A phenylalanine on a helix near the target's N terminus lay among the side chains of a 77-residue minibinder. The target was a bacterial metalloregulator, a transcription factor of the ArsR/SmtB family. All structures and binding outcomes here were computed from models of the complex, and none was measured.

Target sequence: MQNEAALFKVLSDQTRLRMAVLLASHGETCVCRLAEALDEPDYKVSRHLGIMRSSGMVEARREGTWMYYKLVEPRHRLEECLQGCFRDCLAKHKTIKADMNRLEKATCAK

Starting binder: SEEERRREVERLKAEIEEVERELRRRFSLELLVRLFERLVRAFELVQASKTPEAVERERELLRQARAALRIARADDR

A model of the two together, with the target as the first chain:
Amino acid sequence: MQNEAALFKVLSDQTRLRMAVLLASHGETCVCRLAEALDEPDYKVSRHLGIMRSSGMVEARREGTWMYYKLVEPRHRLEECLQGCFRDCLAKHKTIKADMNRLEKATCAK
Amino acid sequence: SEEERRREVERLKAEIEEVERELRRRFSLELLVRLFERLVRAFELVQASKTPEAVERERELLRQARAALRIARADDR
Repeated sequence: MQNEAALFKVLSDQTRLRMAVLLASHGETCVCRLAEALDEPDYKVSRHLGIMRSSGMVEARREGTWMYYKLVEPRHRLEECLQGCFRDCLAKHKTIKADMNRLEKATCAK
Repeated sequence: SEEERRREVERLKAEIEEVERELRRRFSLELLVRLFERLVRAFELVQASKTPEAVERERELLRQARAALRIARADDR
């Protein structure tokens, strides 16, 4: 669960890296908003979140019919470094800025 | 073999250093993903080694990973 290889394996996918940065910057978010932010189908985002949850990087909360995800509080120096990097530098990257803009505009209308 | 694993770890460490140099020149999410891919492989090889030296090699990889992340953070200015 806290295994370094598992942590880096989660982050060795651009979609999961983008989601980790969004969660670090925005905070707890539902699957729908993440899917709209990434311009990806809900099922793909859900699958990625499952991988992130199994690794111990995120935790889930159910509220009614919605599932919400957030980054687990860092317990180790490496995790602190990663989450700091997500908030302080990666959030300013053009790809992440575009993702965040879509996240903020997400309506989740279905 | 253990000798083959050692050689591969040293090769991966060199590749990680090269990615770190590229990140200093121009940051990209693709380069960061490549860094993480190399780290995964290196950690897997070190953890497959059942030698007393594997603990120190694992510590060394952690130091390298933290240094690389500090480079990425500095580049946002």

At the start, binder Phe36, Leu39, Val40 and Phe43 on helix 2 and Ala65 on helix 3 surrounded that phenylalanine, target Phe8. Binder Phe27, Leu29 and Leu32 met target Leu90, and binder Arg73 formed a salt bridge with target Asp88. Each design was built on the best one so far, the incumbent, and compared with it.

The first design changed glutamate 58 to arginine on binder helix 3. My guess from the prediction was that it strengthened binding greatly. Glu58 had held a negative charge close to target Glu4, whereas Arg58 formed a salt bridge with it, and turning repulsion into attraction probably explained the gain. Elsewhere, binder Leu29 picked up target Gln14, binder Phe36 left target Leu82, and binder Arg66 approached the like charge of target Arg77. This design became the incumbent.

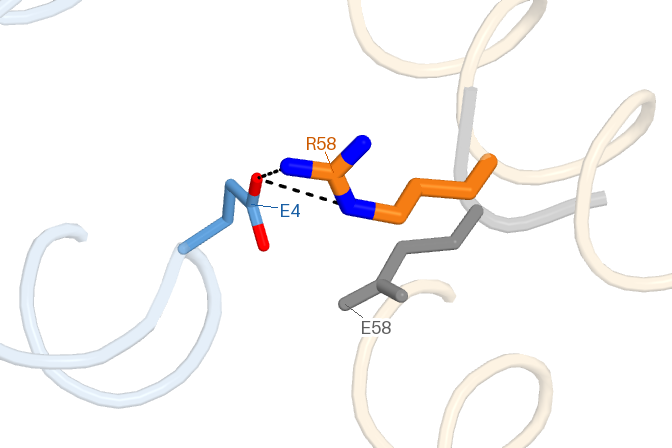
Glutamate 58 to arginine beside target Glu4, with the old side chain gray, the new one orange and the target blue. Here and below, any dashes link polar atoms that lie close in one sampled model; a bond that most other predictions lack is treated as absent in the text.

The next design changed phenylalanine 36 to tyrosine and glutamate 37 to aspartate on helix 2. With both present, the binder's hold was predicted to loosen sharply. Phe36 had rested against target Phe8, Leu11 and Ser12, while Glu37 only grazed Ser12. The variant could not be placed reliably. Burying a hydroxyl in a largely nonpolar patch may have been costly, but the edits were not separated. Both were dropped.

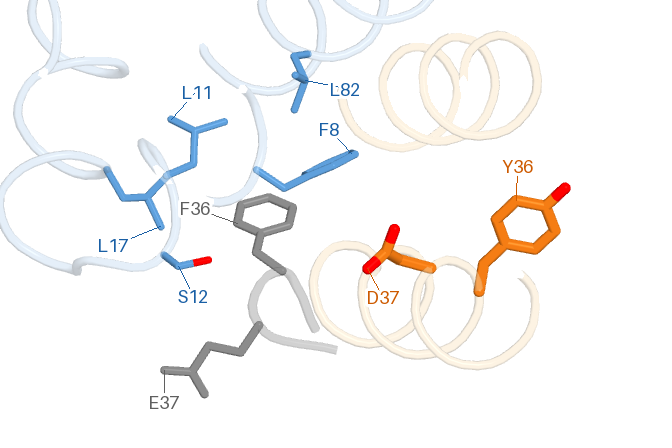
Phenylalanine 36 to tyrosine and glutamate 37 to aspartate, overlaid on the earlier pose, with target Phe8, Leu11 and Ser12.

With leucine 69 to methionine on helix 3, predicted binding was essentially unaffected. Leu69 had touched target Cys81 and Leu82, and Met69 also reached Cys85. Either hydrophobic side chain apparently suited this surface, and the incumbent kept its leucine.

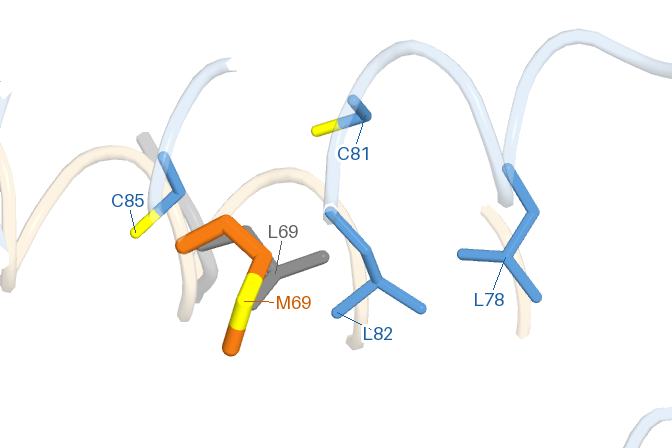
Leucine 69 to methionine with target Leu78, Cys81, Leu82 and Cys85.

For glutamate 30 to leucine with glutamate 44 to isoleucine, both on helix 2, the computed binding call was a large loss. Glu30 had only brushed target Gln14, and Glu44 target Ala5 and Lys9. No dependable complex emerged, and such faint contacts did not explain why. Neither edit was kept.

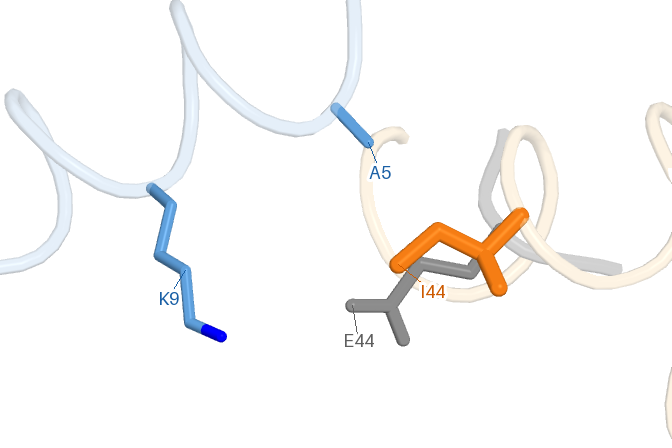
Glutamate 44 to isoleucine, overlaid on the earlier pose, with target Ala5 and Lys9.

Relative to the incumbent, leucine 39 to isoleucine with glutamine 47 to glutamate seemed to strongly disfavor the modelled complex. On helix 2, Leu39 had leaned on target Phe8, and Gln47 had scarcely reached target Asn3. The variant had no trustworthy placement. Isoleucine branches close to the backbone and may have fitted poorly beside Phe8, or the new acid may have been unwelcome near target Glu4. The incumbent stood.

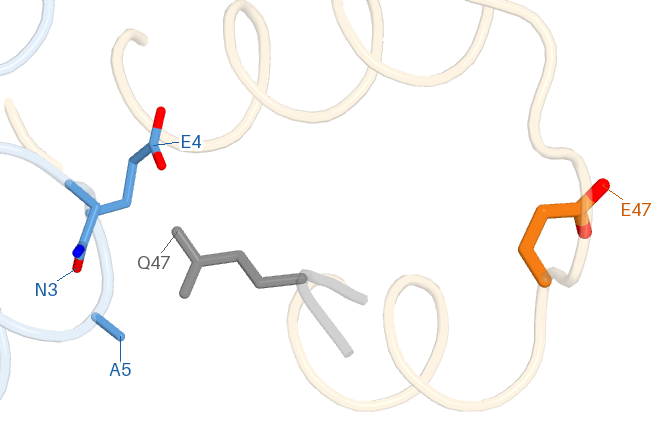
Glutamine 47 to glutamate, overlaid on the earlier pose, with target Asn3, Glu4 and Ala5.

Changing valine 40 to alanine on helix 2 was predicted to raise binding. Ala40 kept valine's contacts with target Phe8 and Lys9. Along the helix, binder Leu32 gained target Leu17, binder Phe36 regained target Leu82, and binder Glu37 settled against target Ser12. Alanine suits a helix better than beta-branched valine, and losing the branch may have let this helix seat more snugly. Ala40 joined Arg58 in the incumbent.

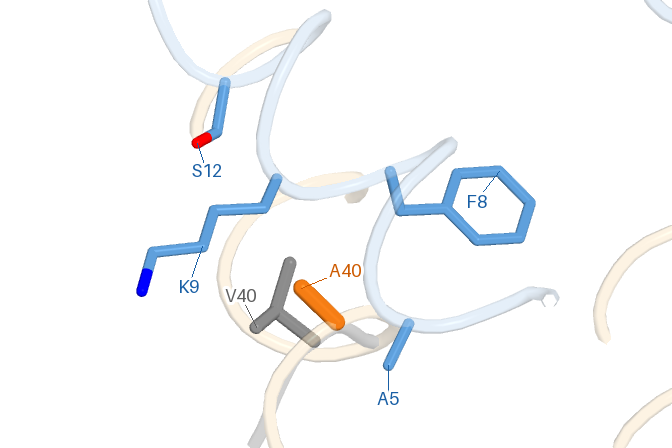
Valine 40 to alanine with target Ala5, Phe8, Lys9 and Ser12.

For leucine 62 to glycine on helix 3, my reading of the prediction was that binding stayed about the same. Leu62 had lain against target Glu4, while Gly62 made no consistent contact, and binder Arg66 now touched target Leu78. The leucine's contact seemed dispensable or compensated, but the edit was not adopted.

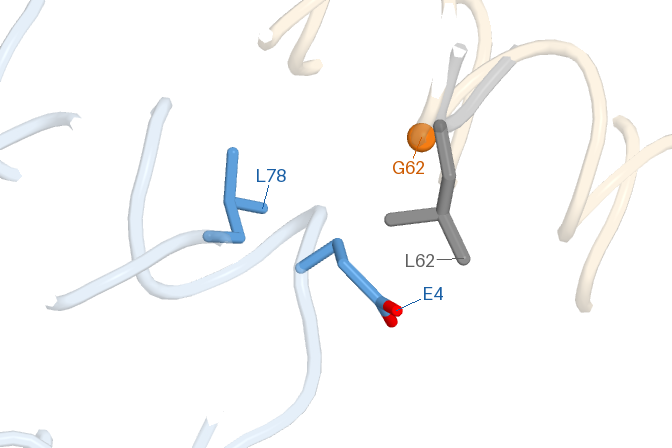
Leucine 62 to glycine with target Glu4 and Leu78.

Another design paired phenylalanine 27 to valine, in the loop before helix 2, with leucine 32 to methionine on that helix. Provided both were present, the binder's hold was expected to tighten. Phe27 had contacted target Leu90 and His93, whereas Val27 met Cys89. Met32 kept target Leu90 but gave up Leu17, and binder Leu29 gained target Arg18. A smaller loop residue and a flexible neighbor may have fitted this patch better, though neither could be credited alone. Both entered the incumbent.

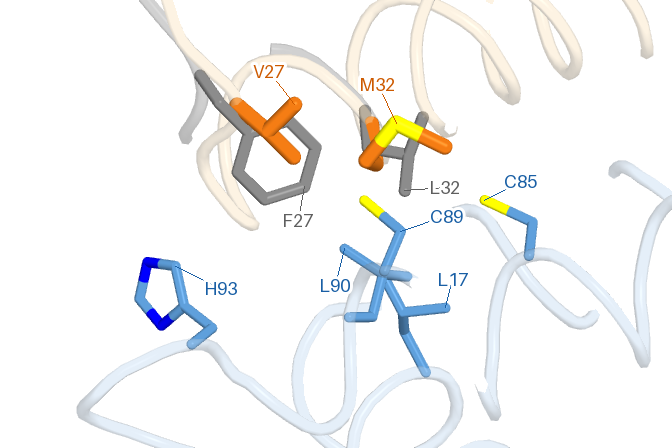
Phenylalanine 27 to valine and leucine 32 to methionine with target Leu17, Cys89, Leu90 and His93.

With valine 27 to proline in the loop and phenylalanine 43 to glutamine on helix 2, predicted binding suffered badly. Pro27 still touched target Cys89. Gln43 retained target Glu4 and Ala5 but lost Phe8, and binder Phe36 lost target Leu17. Removing an aromatic partner of Phe8 was a plausible cause, although this design alone could not separate it from the proline. The pair was discarded.

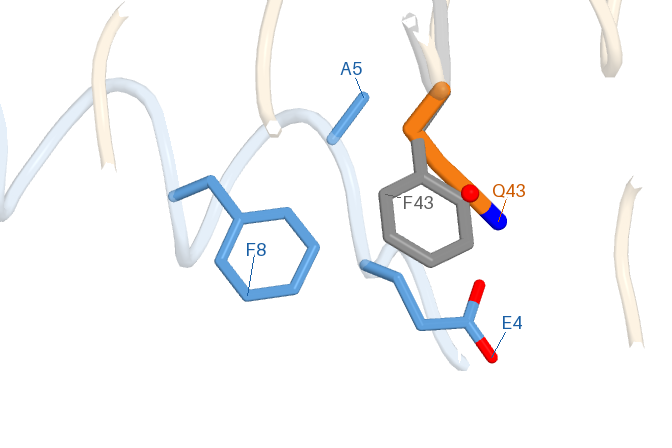
Phenylalanine 43 to glutamine with target Glu4, Ala5 and Phe8.

The computed call for serine 28 to threonine, in the same binder loop, was no real change. Both side chains only skimmed target His93, so the added methyl group presumably had little to press against. Ser28 stayed.

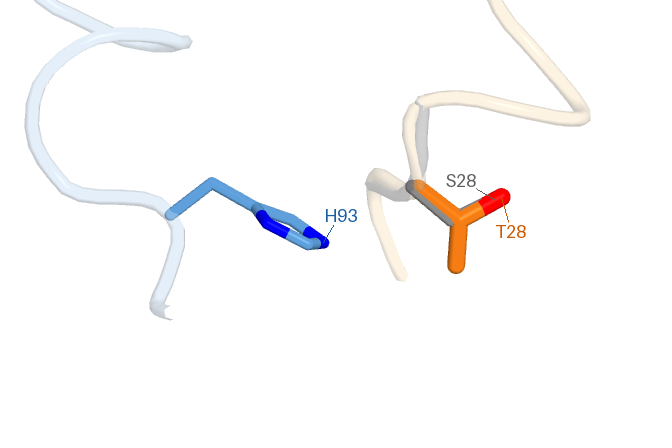
Serine 28 to threonine with target His93.

Compared with the incumbent, glutamine 47 to glutamate on helix 2 with alanine 65 to methionine on helix 3 appeared to disfavor the predicted complex. Gln47 had grazed target Asn3 and Ala5, and Glu47 grazed only Asn3. Met65 kept target Phe8 and added Leu78, but binder Leu62 came off target Glu4 and binder Arg66 stopped resting on target Arg77. The bulkier methionine may have displaced helix 3. Glu47 was also suspect, having appeared in two losing designs, though never alone. Neither edit was retained.

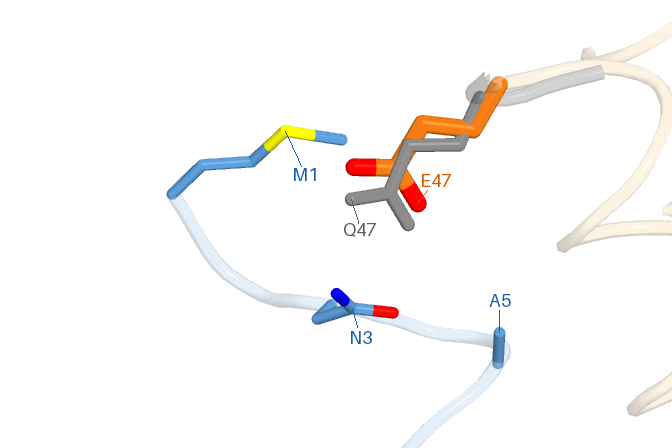
Glutamine 47 to glutamate with target Met1, Asn3 and Ala5.

Changing arginine 66 to glutamine on helix 3 was predicted to leave binding intact. Gln66 kept target Cys81 and shed both the charge conflict and the packing with target Arg77. Those effects may have cancelled, or both may have been minor. Arg66 remained.

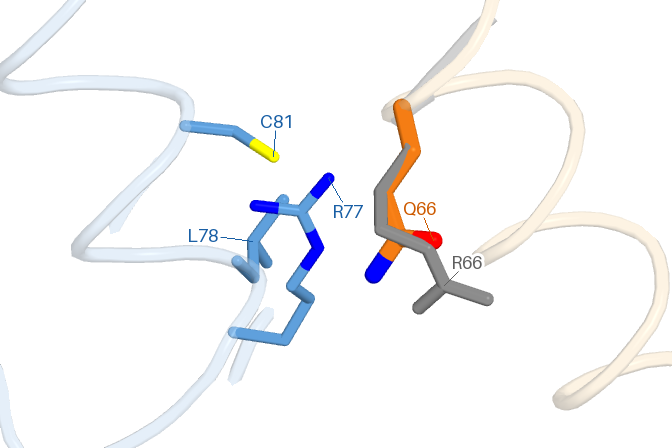
Arginine 66 to glutamine with target Arg77, Leu78 and Cys81.

For alanine 40 to lysine with glutamine 47 to arginine, both on helix 2, my guess from the model was that binding was about unchanged. Lys40 still lay against target Phe8 and Lys9, and Arg47 made fuller contact with target Asn3. Binder Glu44 gained target Ala5, while binder Glu37 lost target Ser12. Tolerance of a long lysine suggested that valine's drawback had been branching more than size, although Arg47 could have masked a cost. The incumbent was retained.

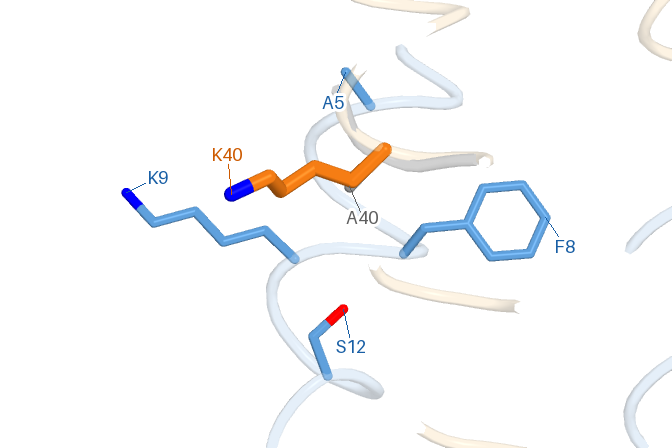
Alanine 40 to lysine with target Ala5, Phe8, Lys9 and Ser12.

With valine 27 to proline as the only edit, the binder's hold was predicted to loosen. The loop residue left target Cys89 and merely brushed His93, and binder Leu29 lost target Leu17. Binder Leu62 gained target Leu78 and binder Asp76 formed a salt bridge with target Lys92, without making up the difference. Proline's rigid backbone may have misaligned the start of helix 2. The loss was smaller than when Gln43 accompanied it, implying that removing Phe43 had carried its own cost. Val27 stayed.

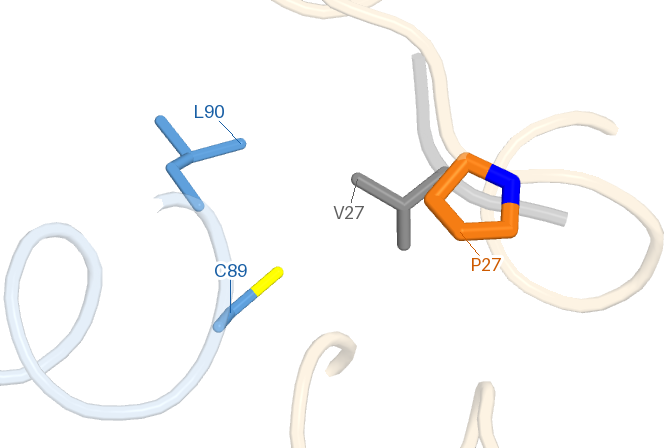
Valine 27 to proline with target Cys89 and Leu90.

As for phenylalanine 36 to lysine on helix 2 with alanine 72 to leucine on helix 3, modelled binding suffered severely. Phe36 had nestled among target Phe8, Leu11, Ser12, Leu17 and Leu82, while Ala72 hardly reached target Cys85 and Cys89. The variant found no convincing position. A charge in that greasy pocket was the likelier cause, though crowding by Leu72 could not be excluded. Both edits were dropped.

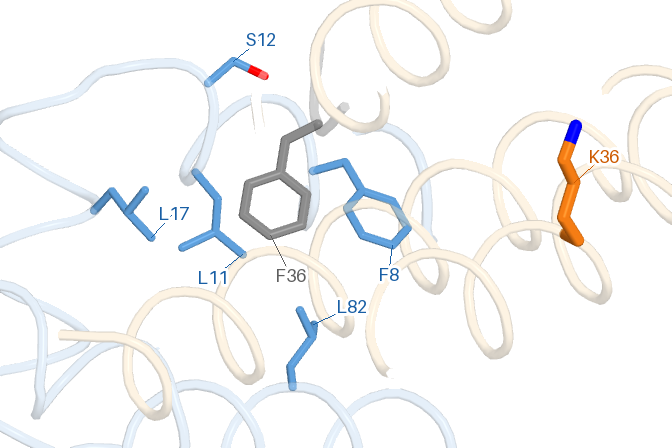
Phenylalanine 36 to lysine, overlaid on the earlier pose, with target Phe8, Leu11, Ser12, Leu17 and Leu82.

For glutamate 44 to aspartate on helix 2, the predicted binding call was no appreciable change. Asp44 preserved the salt bridge to target Lys9 and added contact with Ala5. Either acid seemed able to reach the flexible lysine, and Glu44 was kept.

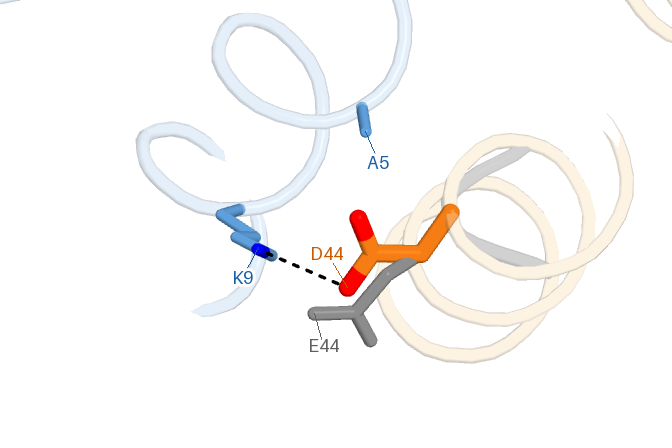
Glutamate 44 to aspartate with target Ala5 and Lys9.

The best design overall combined glutamate 58 to arginine, valine 40 to alanine, phenylalanine 27 to valine and leucine 32 to methionine. It was predicted to bind far better than the start, and its interface was modelled with confidence.

Final binder: SEEERRREVERLKAEIEEVERELRRRVSLELMVRLFERLARAFELVQASKTPEAVERRRELLRQARAALRIARADDR

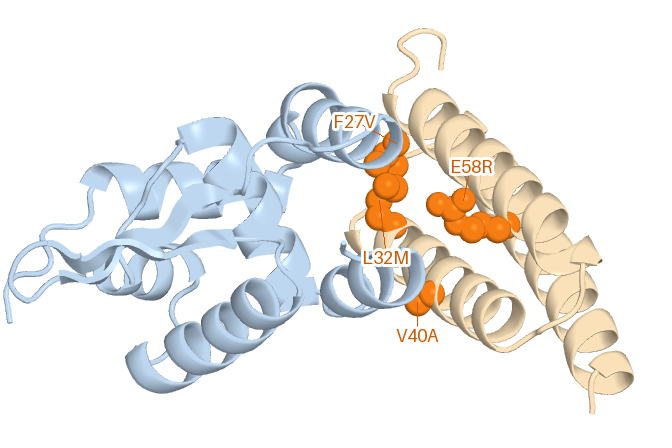
The final complex, with the target pale blue, the binder pale orange and side chains that differ from the start as orange spheres.

The predictions favored a hydrophobic cradle for target Phe8, made of binder Phe36 and Phe43 with Leu39, Ala40 and Ala65. At its rim they favored complementary charge, most clearly binder Arg58 against target Glu4. The best design also paired an acid at binder position 44 with target Lys9 and binder Arg73 with target Asp88. Around target Cys89 and Leu90, binder Val27 and Met32 were preferred as a pair, and either leucine or methionine served at position 69. Binder Leu29 made broad contact but, like Arg73, was never varied.

The predictions argued against glutamate at binder position 58, valine at 40 and proline at 27. On the less certain evidence of paired edits, they also discouraged polar or charged replacements for Phe36 and Phe43, hydrophobic replacements for Glu30 and Glu44 together, and Glu47 combined with either Ile39 or Met65.